# A nanobody against an archaeal DUF3227 domain

## The starting design

The starting design is a nanobody that lies across a mostly helical, largely hydrophobic face of a DUF3227 domain-containing protein from a Candidatus Bathyarchaeota archaeon.

Target sequence: MKEEFEAIFEEAVDKGLSIIGSVSKEVILHFMSENYGVKKGSMGSDPSRIHEALMGILGDGARFAEKCILSALCELTGLEPITVKDKGFVEAIREIRRIYEEKRSRSPGI

Starting nanobody: QVQLQESGGGLVQAGGSLRLSCAVSGIVSSIILIYWYRQAPGKQRELVAIINSGGGTLYADSAKGRFTISRDNTKNTVYLQMDNLKPEDTAVYYCNAMTWGDNYWGQGTQVTVSS

The predicted pose of the binder on its target:
């Protein structure tokens, strides 16, 4: 079974980067793939690599891109942005995943 | 608003060097990164190099080992040093500034490498 959260996270990356603009997203995605091995279809499995890539490509601008990605991820998972207000990128994604998956494991309850 | 003006292009023999300049003006603090594209007639544009606000640089494979991107913050100018030039490097070179939501292009500078 495909990891559902990883697919949602990859969608959040796409949506978050789209806020920068379509030309800018293509530049960023090109270097993520070519220099960091971060490719469509498998991005969702390695948030640490995405952080590393955004820092290498955007420098200080990575902070804004990561904020946009986290905002999109909160929207897609039904969480409020305050859930991750004081967390770094990777820690925030782990926390959102934990909450999302706990909520879904309780939903099928007997 | 950001304005960009390229200069330093010209005709050079194969094996030679050129330094391109990109003078940046306007709201410079809004710039996330500056990058170079190039486009030869009838071909798709090709990314060459980027430099971010912290000075980090990345290069496309075609540029590695021969081209160096750098910045002089006192002059608000980004440079592309191009060494060991080949006829395949013949193109119009554009510098670009990325901001949130927008990209700004210069008018381009022609580089022609004769064999």
């Amino acid at each position: 079974m495909k990891e559902e959260f990883e697919a949602i996270f990859e969608e959040a990356v796409d949506k978050g980067l789209s806020i920068i603009g379509s030309v800018s997203k293509e530049v960023i995605l090109h270097f993520m793939s070519e220099n960091y091995g971060v490719k469509k279809g498998s991005m969702g499995s390695d948030p640490s690599r995405i952080h590393e890539a955004l820092m290498g490509i955007l420098g200080d601008g990575a902070r804004f891109a990561e904020k946009c990605i986290l905002s999109a991820l909160c929207e897609l998972t039904g969480l409020e942005p305050i859930t991750v207000k004081d967390k770094g990128f990777v820690e925030a994604i782990r926390e959102i995943r934990r909450i999302y998956e706990e909520k879904r494991s309780r939903s099928p309850g007997i | 608003q950001v304005q960009l003006q390229e200069s330093g292009g010209g005709l050079v023999q194969a094996g030679g060097s050129l330094r391109l300049s990109c003078a940046v003006s306007g709201i410079v603090s809004s710039i996330i990164l500056i990058y170079w594209y190039r486009q030869a007639p009838g071909k798709q544009r090709e990314l060459v190099a980027i430099i971010n606000s912290g000075g980090g640089t990345l290069y496309a494979d075609s540029a590695k080992g021969r081209f160096t991107i750098s910045r002089d913050n006192t002059k608000n100018t980004v440079y592309l040093q191009m060494d060991n030039l080949k006829p395949e490097d013949t193109a119009v070179y554009y510098c670009n500034a990325m901001t949130w939501g927008d990209n700004y292009w210069g008018q381009g500078t022609q580089v022609t490498v004769s064999s």

Numbering is sequential along each chain, with no antibody scheme. Every structure and effect described here is computed by a prediction model, not measured.

CDR3 covers target I20, V23, S24, V27 and F64, while CDR1 and CDR2 share target I57 and L58. Framework L47 rests on target V27, H30 and F31, and framework D61 sits near the like-charged target E34. Replacements are always in the nanobody, and each design is built on and compared with the template, the best design so far.

## CDR3 and the hydrophobic face

The first design combines L33E, L58F and N103T. In the template, L33 touches target I57, nanobody L58 lies against target F31, N35 and I57, and N103 touches target V23 and hydrogen-bonds to target S24. I'd call this set a heavy loser for predicted binding. No reliable pose emerges. A carboxylate against a hydrophobic surface is one plausible cause.

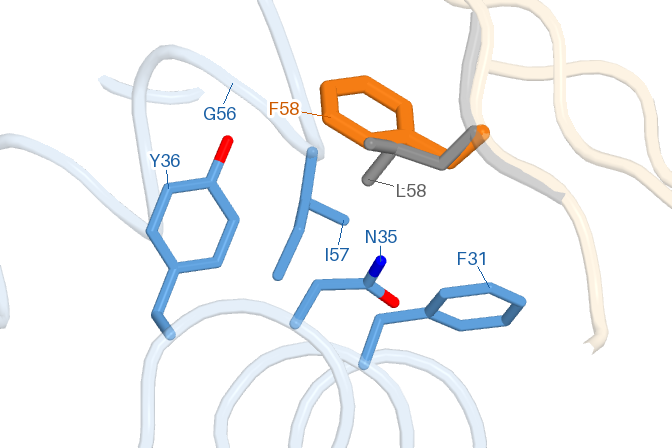
L58F, overlaid on the template's pose, near target F31, N35 and I57, with the old side chain gray, the new one orange and target residues blue. In every panel, a dashed line is a polar contact in that particular model; only those that persist from model to model count as bonds in the text.

Next come W100L and N103E, where W100 contacts target I20 and F64 and N103 bonds to target S24. The pair greatly improves predicted binding and enters the template. L100 keeps target F64, while E103 contacts target G21 and V23 and hydrogen-bonds to the backbone of target S22, V23 and S24 and to the S24 side chain. Nanobody G101 loses its backbone bond to target I20. Glutamate probably caps exposed amides at the start of a helix, though its effect cannot be separated from the leucine's.

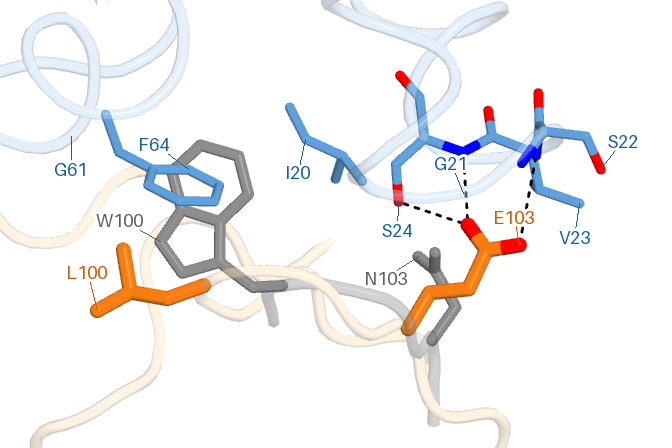
N103E and W100L beside target G21 to S24 and F64.

L58I and G101V replace a leucine lying on target F31 and I57 and a glycine grazing target I19, I20 and F64. This variant is predicted to lose much of its affinity. I58 keeps the same partners and V101 only brushes the target, so the contacts explain little. Valine may restrict a turn that glycine allows.

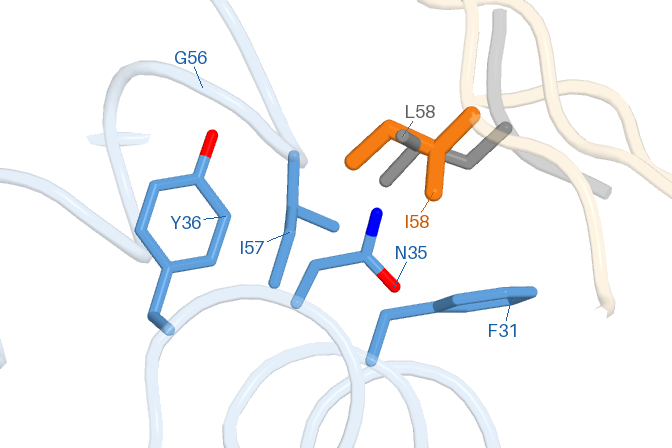
L58I beside target F31 and I57.

## CDR2 and the target's G56 to G59 stretch

N52M, M98I and G101M come together. N52 bonds to the backbone of target I57 and touches target L58, M98 nestles among target I20, S24, I28 and L58, and G101 makes only glancing contact. Predicted affinity turns out far lower, and the pose is uncertain. Methionine cannot supply the asparagine's hydrogen bond, and branched isoleucine may fit poorly at 98.

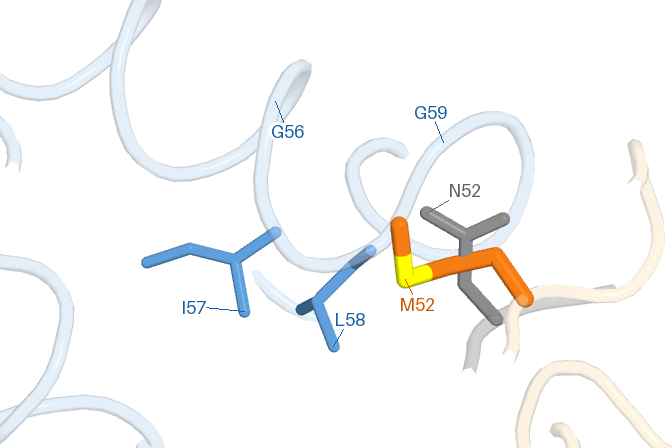
N52M beside target G56 to G59.

Another design joins N52R, D102G and E103N. N52 holds the backbone of target I57, D102 skims target I20, and E103 bonds to target S22 through S24. The change seems to hurt predicted binding badly, leaving no dependable pose. Neutral, shorter asparagine may be a poor helix cap.

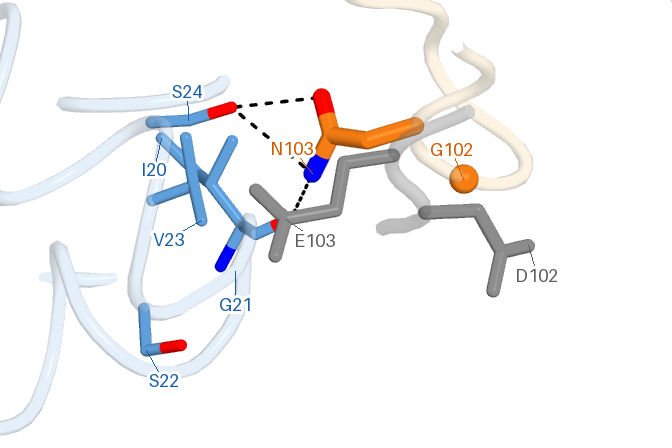
E103N and D102G near target I20 to S24.

V28I is paired with N52R, changing a CDR1 valine with no steady target contact and the asparagine beside target I57 and L58. The variant is predicted to bind far less avidly than the template. The model cannot place it reliably, and either replacement could be responsible.

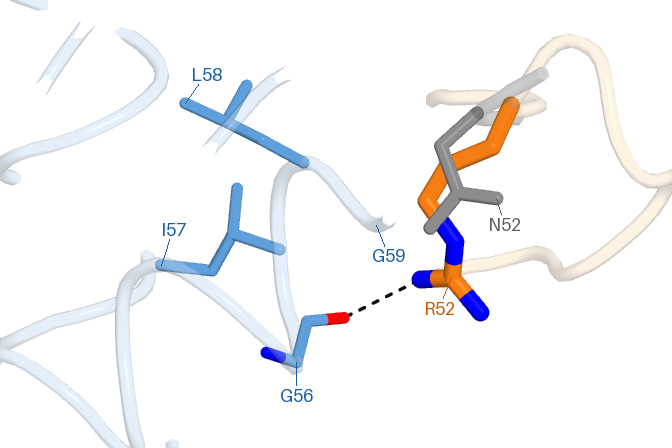
N52R near target G56 to G59.

N52R and D102G now appear with G56V. N52 and D102 sit as before, and nanobody G56 has no steady contact. I'd call this combination a winner for predicted binding, and it becomes the template. R52 hydrogen-bonds to the backbone of target G56 and I57 and lies along target L58 and G59, while nanobody Y35 gains a bond to the backbone of target S24. V56 and G102 barely reach the target. Arginine probably suits the carbonyls at this helix end, but its earlier failures suggest that it depends on context, perhaps V56 and an intact E103.

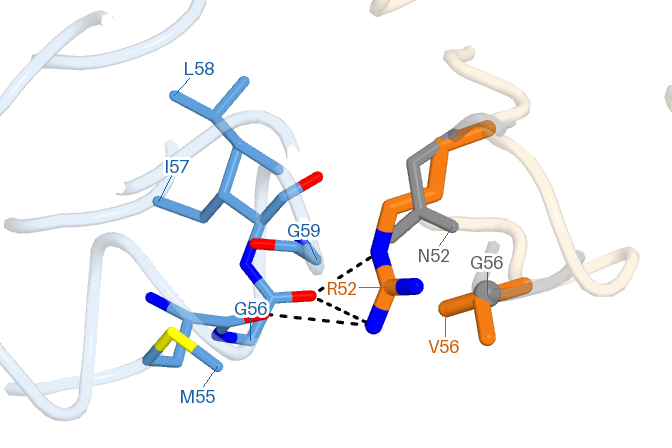
N52R and G56V beside target M55 to G59.

## CDR3 and the helix around target S24

V28I, L100W and E103V alter a valine away from the interface, the leucine on target F64 and the glutamate at target S22 to S24. Together they sharply weaken predicted binding, and no trustworthy pose results. The inability of valine's side chain to hydrogen-bond is a likely contributor.

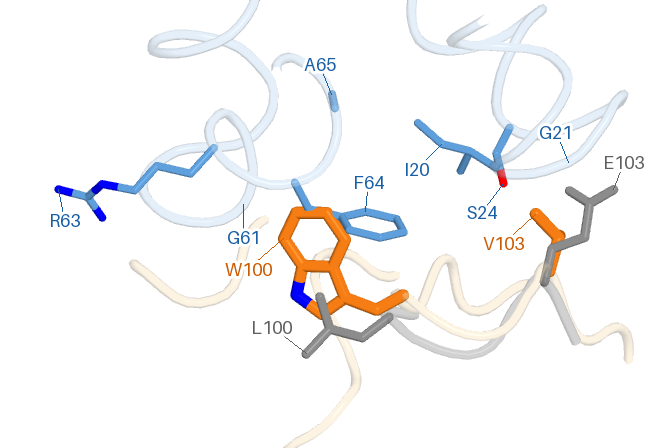
E103V and L100W, overlaid on the template's pose, near target G21, S24 and F64.

Y35L, M98P and E103D replace residues that all meet target S24. Y35 also lies against target V23 and V27, and M98 against target I20, I28 and L58. The variant is expected to lose a great deal of affinity, and its placement is unresolved. Aspartate keeps the charge but may fall short, though the lost tyrosine hydroxyl or the rigid proline could equally be to blame.

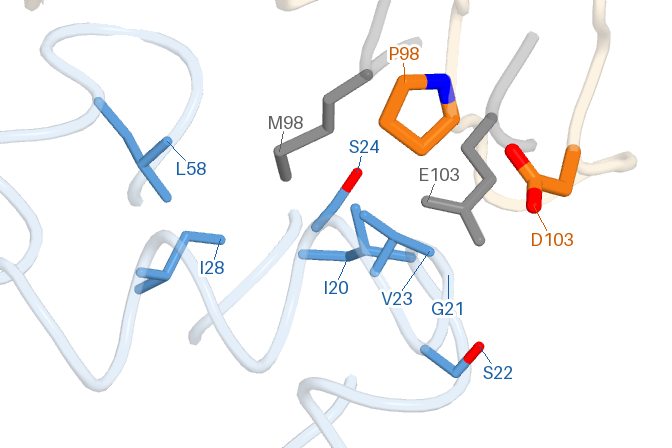
E103D and M98P near target I20 to S24, I28 and L58.

M98L and E103H revisit the methionine among target I20, I28 and L58 and the glutamate at the helix start. Modelled affinity turns out much lower, with no settled pose. Histidine lacks the negative charge that probably suits this site, and leucine may not match methionine's reach.

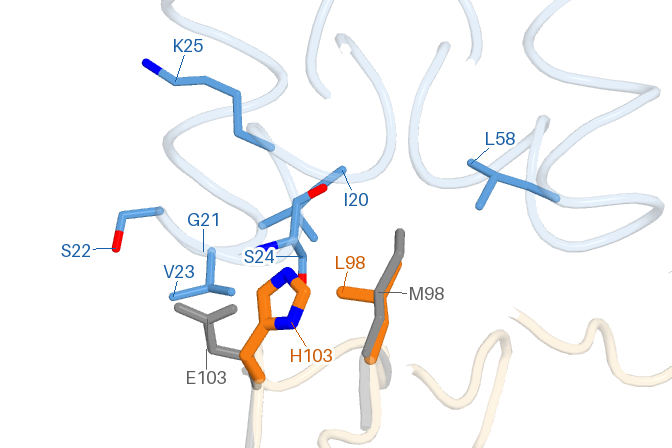
E103H and M98L, overlaid on the template's pose, near target I20 to S24 and L58.

## The loops around target L58 and I20

I32M and L33V change CDR1, where I32 contacts target L58, G61 and F64 and L33 only grazes target V27, I57 and L58. The change seems to hurt considerably in the prediction. V33 now meets target L58 but M32 loses it, and the bonds from Y35 to the target S24 backbone and from R52 to the target I57 backbone disappear. Isoleucine at 32 may help seat the neighbouring side chains.

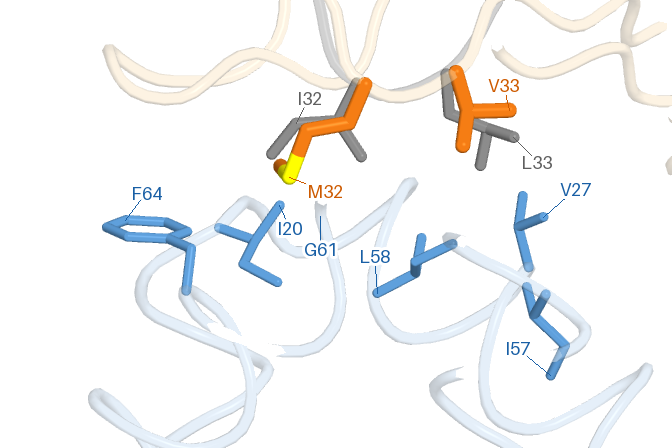
I32M and L33V near target L58, G61 and F64.

R52L and N96W replace the arginine bonded to target G56 and I57 and an asparagine just brushing target V23. The variant is predicted to bind much less avidly than the template and has no convincing pose. Leucine gives up the arginine's hydrogen bonds, and tryptophan may crowd the interface.

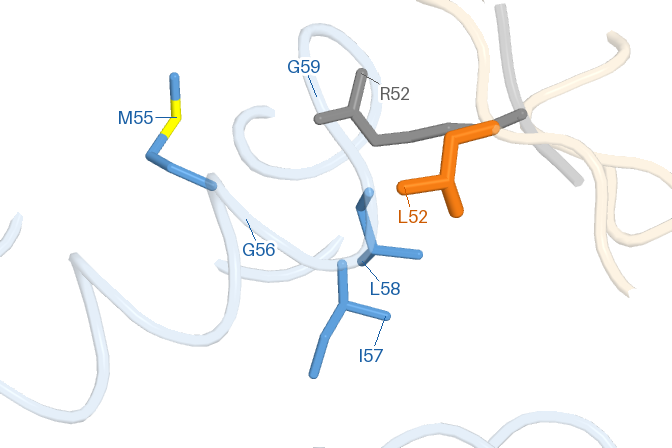
R52L beside target M55 to G59.

G102Q and E103R change the glycine near target I20 and the glutamate on target S22 to S24. I'd call the pair a major loser for predicted binding. The pose is undetermined, plausibly because a positive side chain is ill matched to backbone amides.

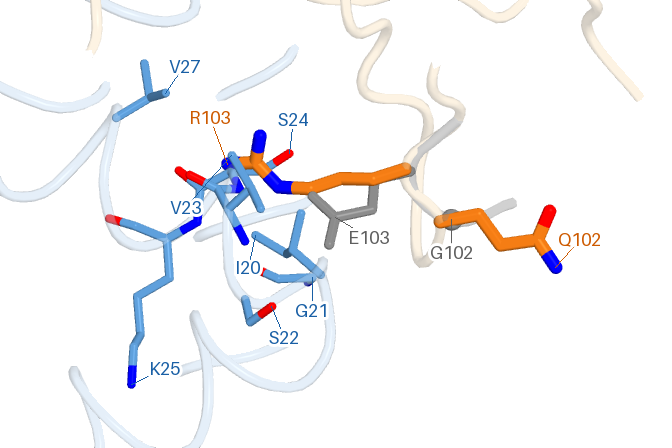
E103R and G102Q, overlaid on the template's pose, near target I20 to K25.

L33I and G54D replace the leucine skimming target V27, I57 and L58 and a CDR2 glycine without steady contact. The pair improves predicted binding and is carried forward. I33 rests on target L58, R52 trades its backbone bond to target I57 for packing against that residue, and D54 makes no lasting contact. A snugger fit at 33 is plausible, but V33 also reached target L58 in a poorer design, and D54 may act indirectly.

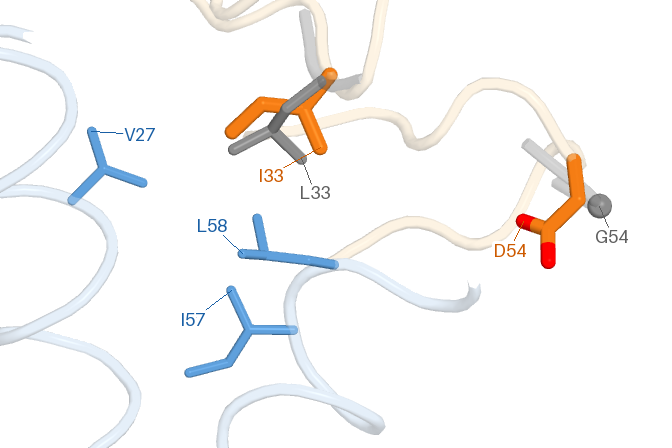
L33I and G54D, shown with target V27, I57 and L58.

## From target V27 across to F64

I32G, Y59W and E103L alter the isoleucine on target L58, G61 and F64, a tyrosine grazing target F31, and the glutamate bonded to target V23 and S24. The variant is predicted to lose affinity steeply, and no firm pose is found. It probably suffers from giving up both a hydrophobic contact and the helix cap.

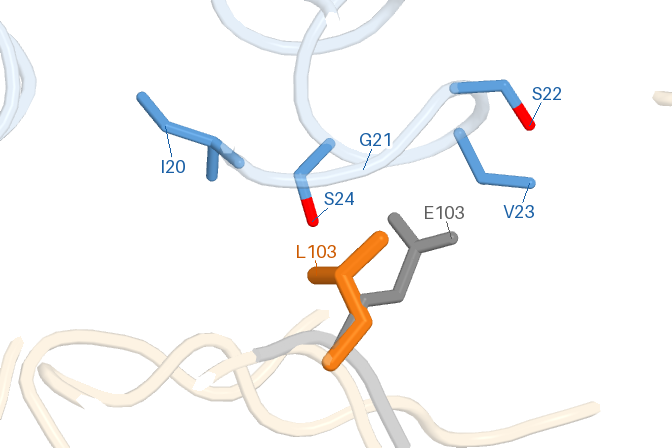
E103L, overlaid on the template's pose, near target I20 to S24.

Y35N comes with Y59R. Y35 lies against target V23, S24 and V27 and hydrogen-bonds to target S24, while Y59 hardly reaches target F31. Predicted affinity turns out far lower. N35 only brushes target V23 and V27 and makes no bond, while R59 stays marginal. The loss of tyrosine's bulk and reach at 35 is the likelier cause.

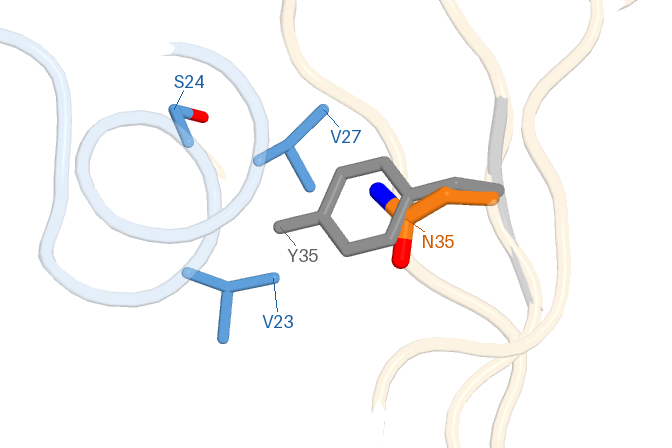
Y35N beside target V23, S24 and V27.

Y35E, R52K and L100V replace that same tyrosine, the arginine now bonded to the backbone of target M55 and G56, and the leucine on target F64. The change seems to hurt modelled binding severely, with no credible pose. Glutamate probably suits target V27 poorly, and lysine keeps the charge without arginine's broad bonding group.

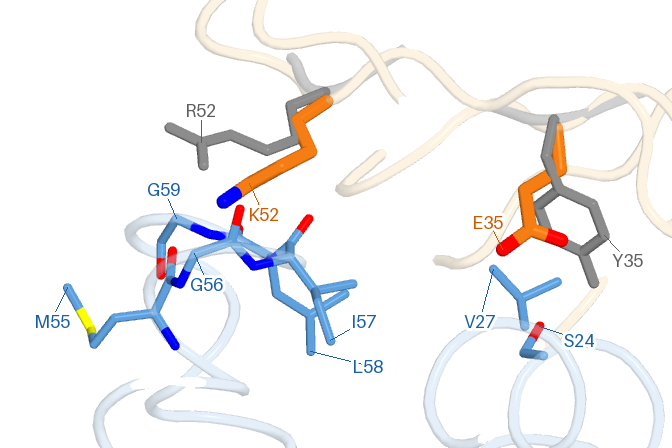
R52K and Y35E, overlaid on the template's pose, near target S24, V27 and M55 to G59.

M98F and L100W put aromatic rings in place of the methionine on target I20, S24, I28 and L58 and the leucine on target F64. The variant is predicted to bind less avidly than the template. F98 gains target F64 but loses target I28, and W100 adds target G61. The rings may be too bulky to settle as deeply.

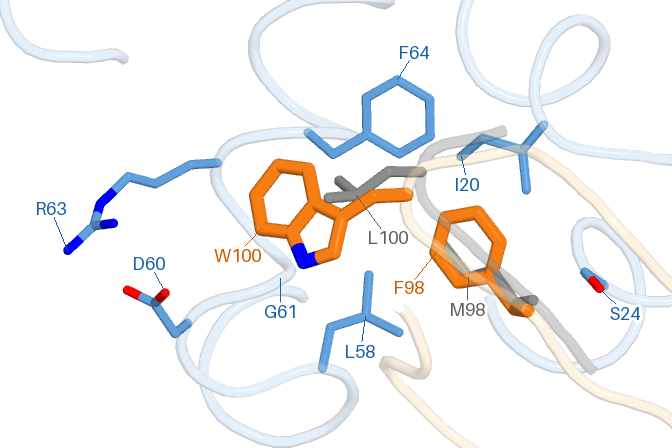
M98F and L100W near target I20, L58, G61 and F64.

I32K, Y59G and T99I change the isoleucine on target L58, G61 and F64 and residues that skim target F31 and F64, respectively. I'd call the set a heavy loser for predicted binding. No reliable pose emerges, perhaps because lysine brings charge into a hydrophobic patch.

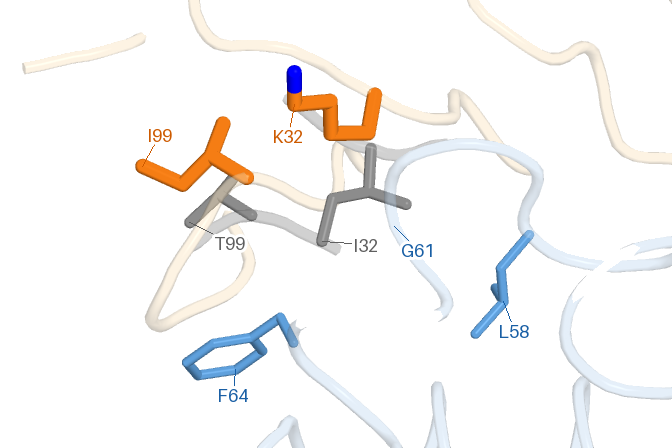
I32K and T99I near target L58, G61 and F64.

## What this target wants

The best design carries L33I, N52R, G54D, G56V, W100L, D102G and N103E. It has a confidently modelled interface and is predicted to bind far better than the start.

Final nanobody: QVQLQESGGGLVQAGGSLRLSCAVSGIVSSIIIIYWYRQAPGKQRELVAIIRSDGVTLYADSAKGRFTISRDNTKNTVYLQMDNLKPEDTAVYYCNAMTLGGEYWGQGTQVTVSS

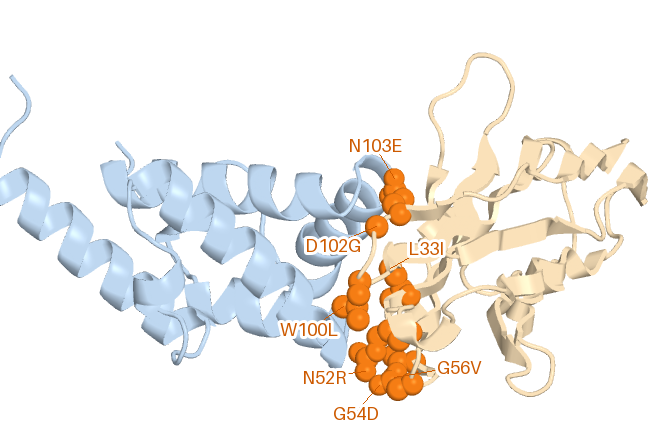
The whole final complex, with the target pale blue, the nanobody pale orange and side chains that differ from the start as orange spheres.

The predictions favor polar anchors flanking a hydrophobic centre. Glutamate at 103 bonds to target V23 and S24, arginine at 52 meets the backbone of target M55 and G56, and tyrosine at 35 covers target V27 while bonding to target S24. Aliphatic I32, I33, M98 and L100 together cover target I20, I28, L58 and F64. Nanobody L47, I50 and L58 cover target F31, and framework Y37 and R45 add a hydrogen bond and a salt bridge to target E26.

The predictions disfavor charge at 32 or 33, paired aromatics at 98 and 100, smaller residues at 35, larger ones in place of G101, and every tested substitute for E103. Because replacements always came in groups, these preferences are inferences rather than isolated effects.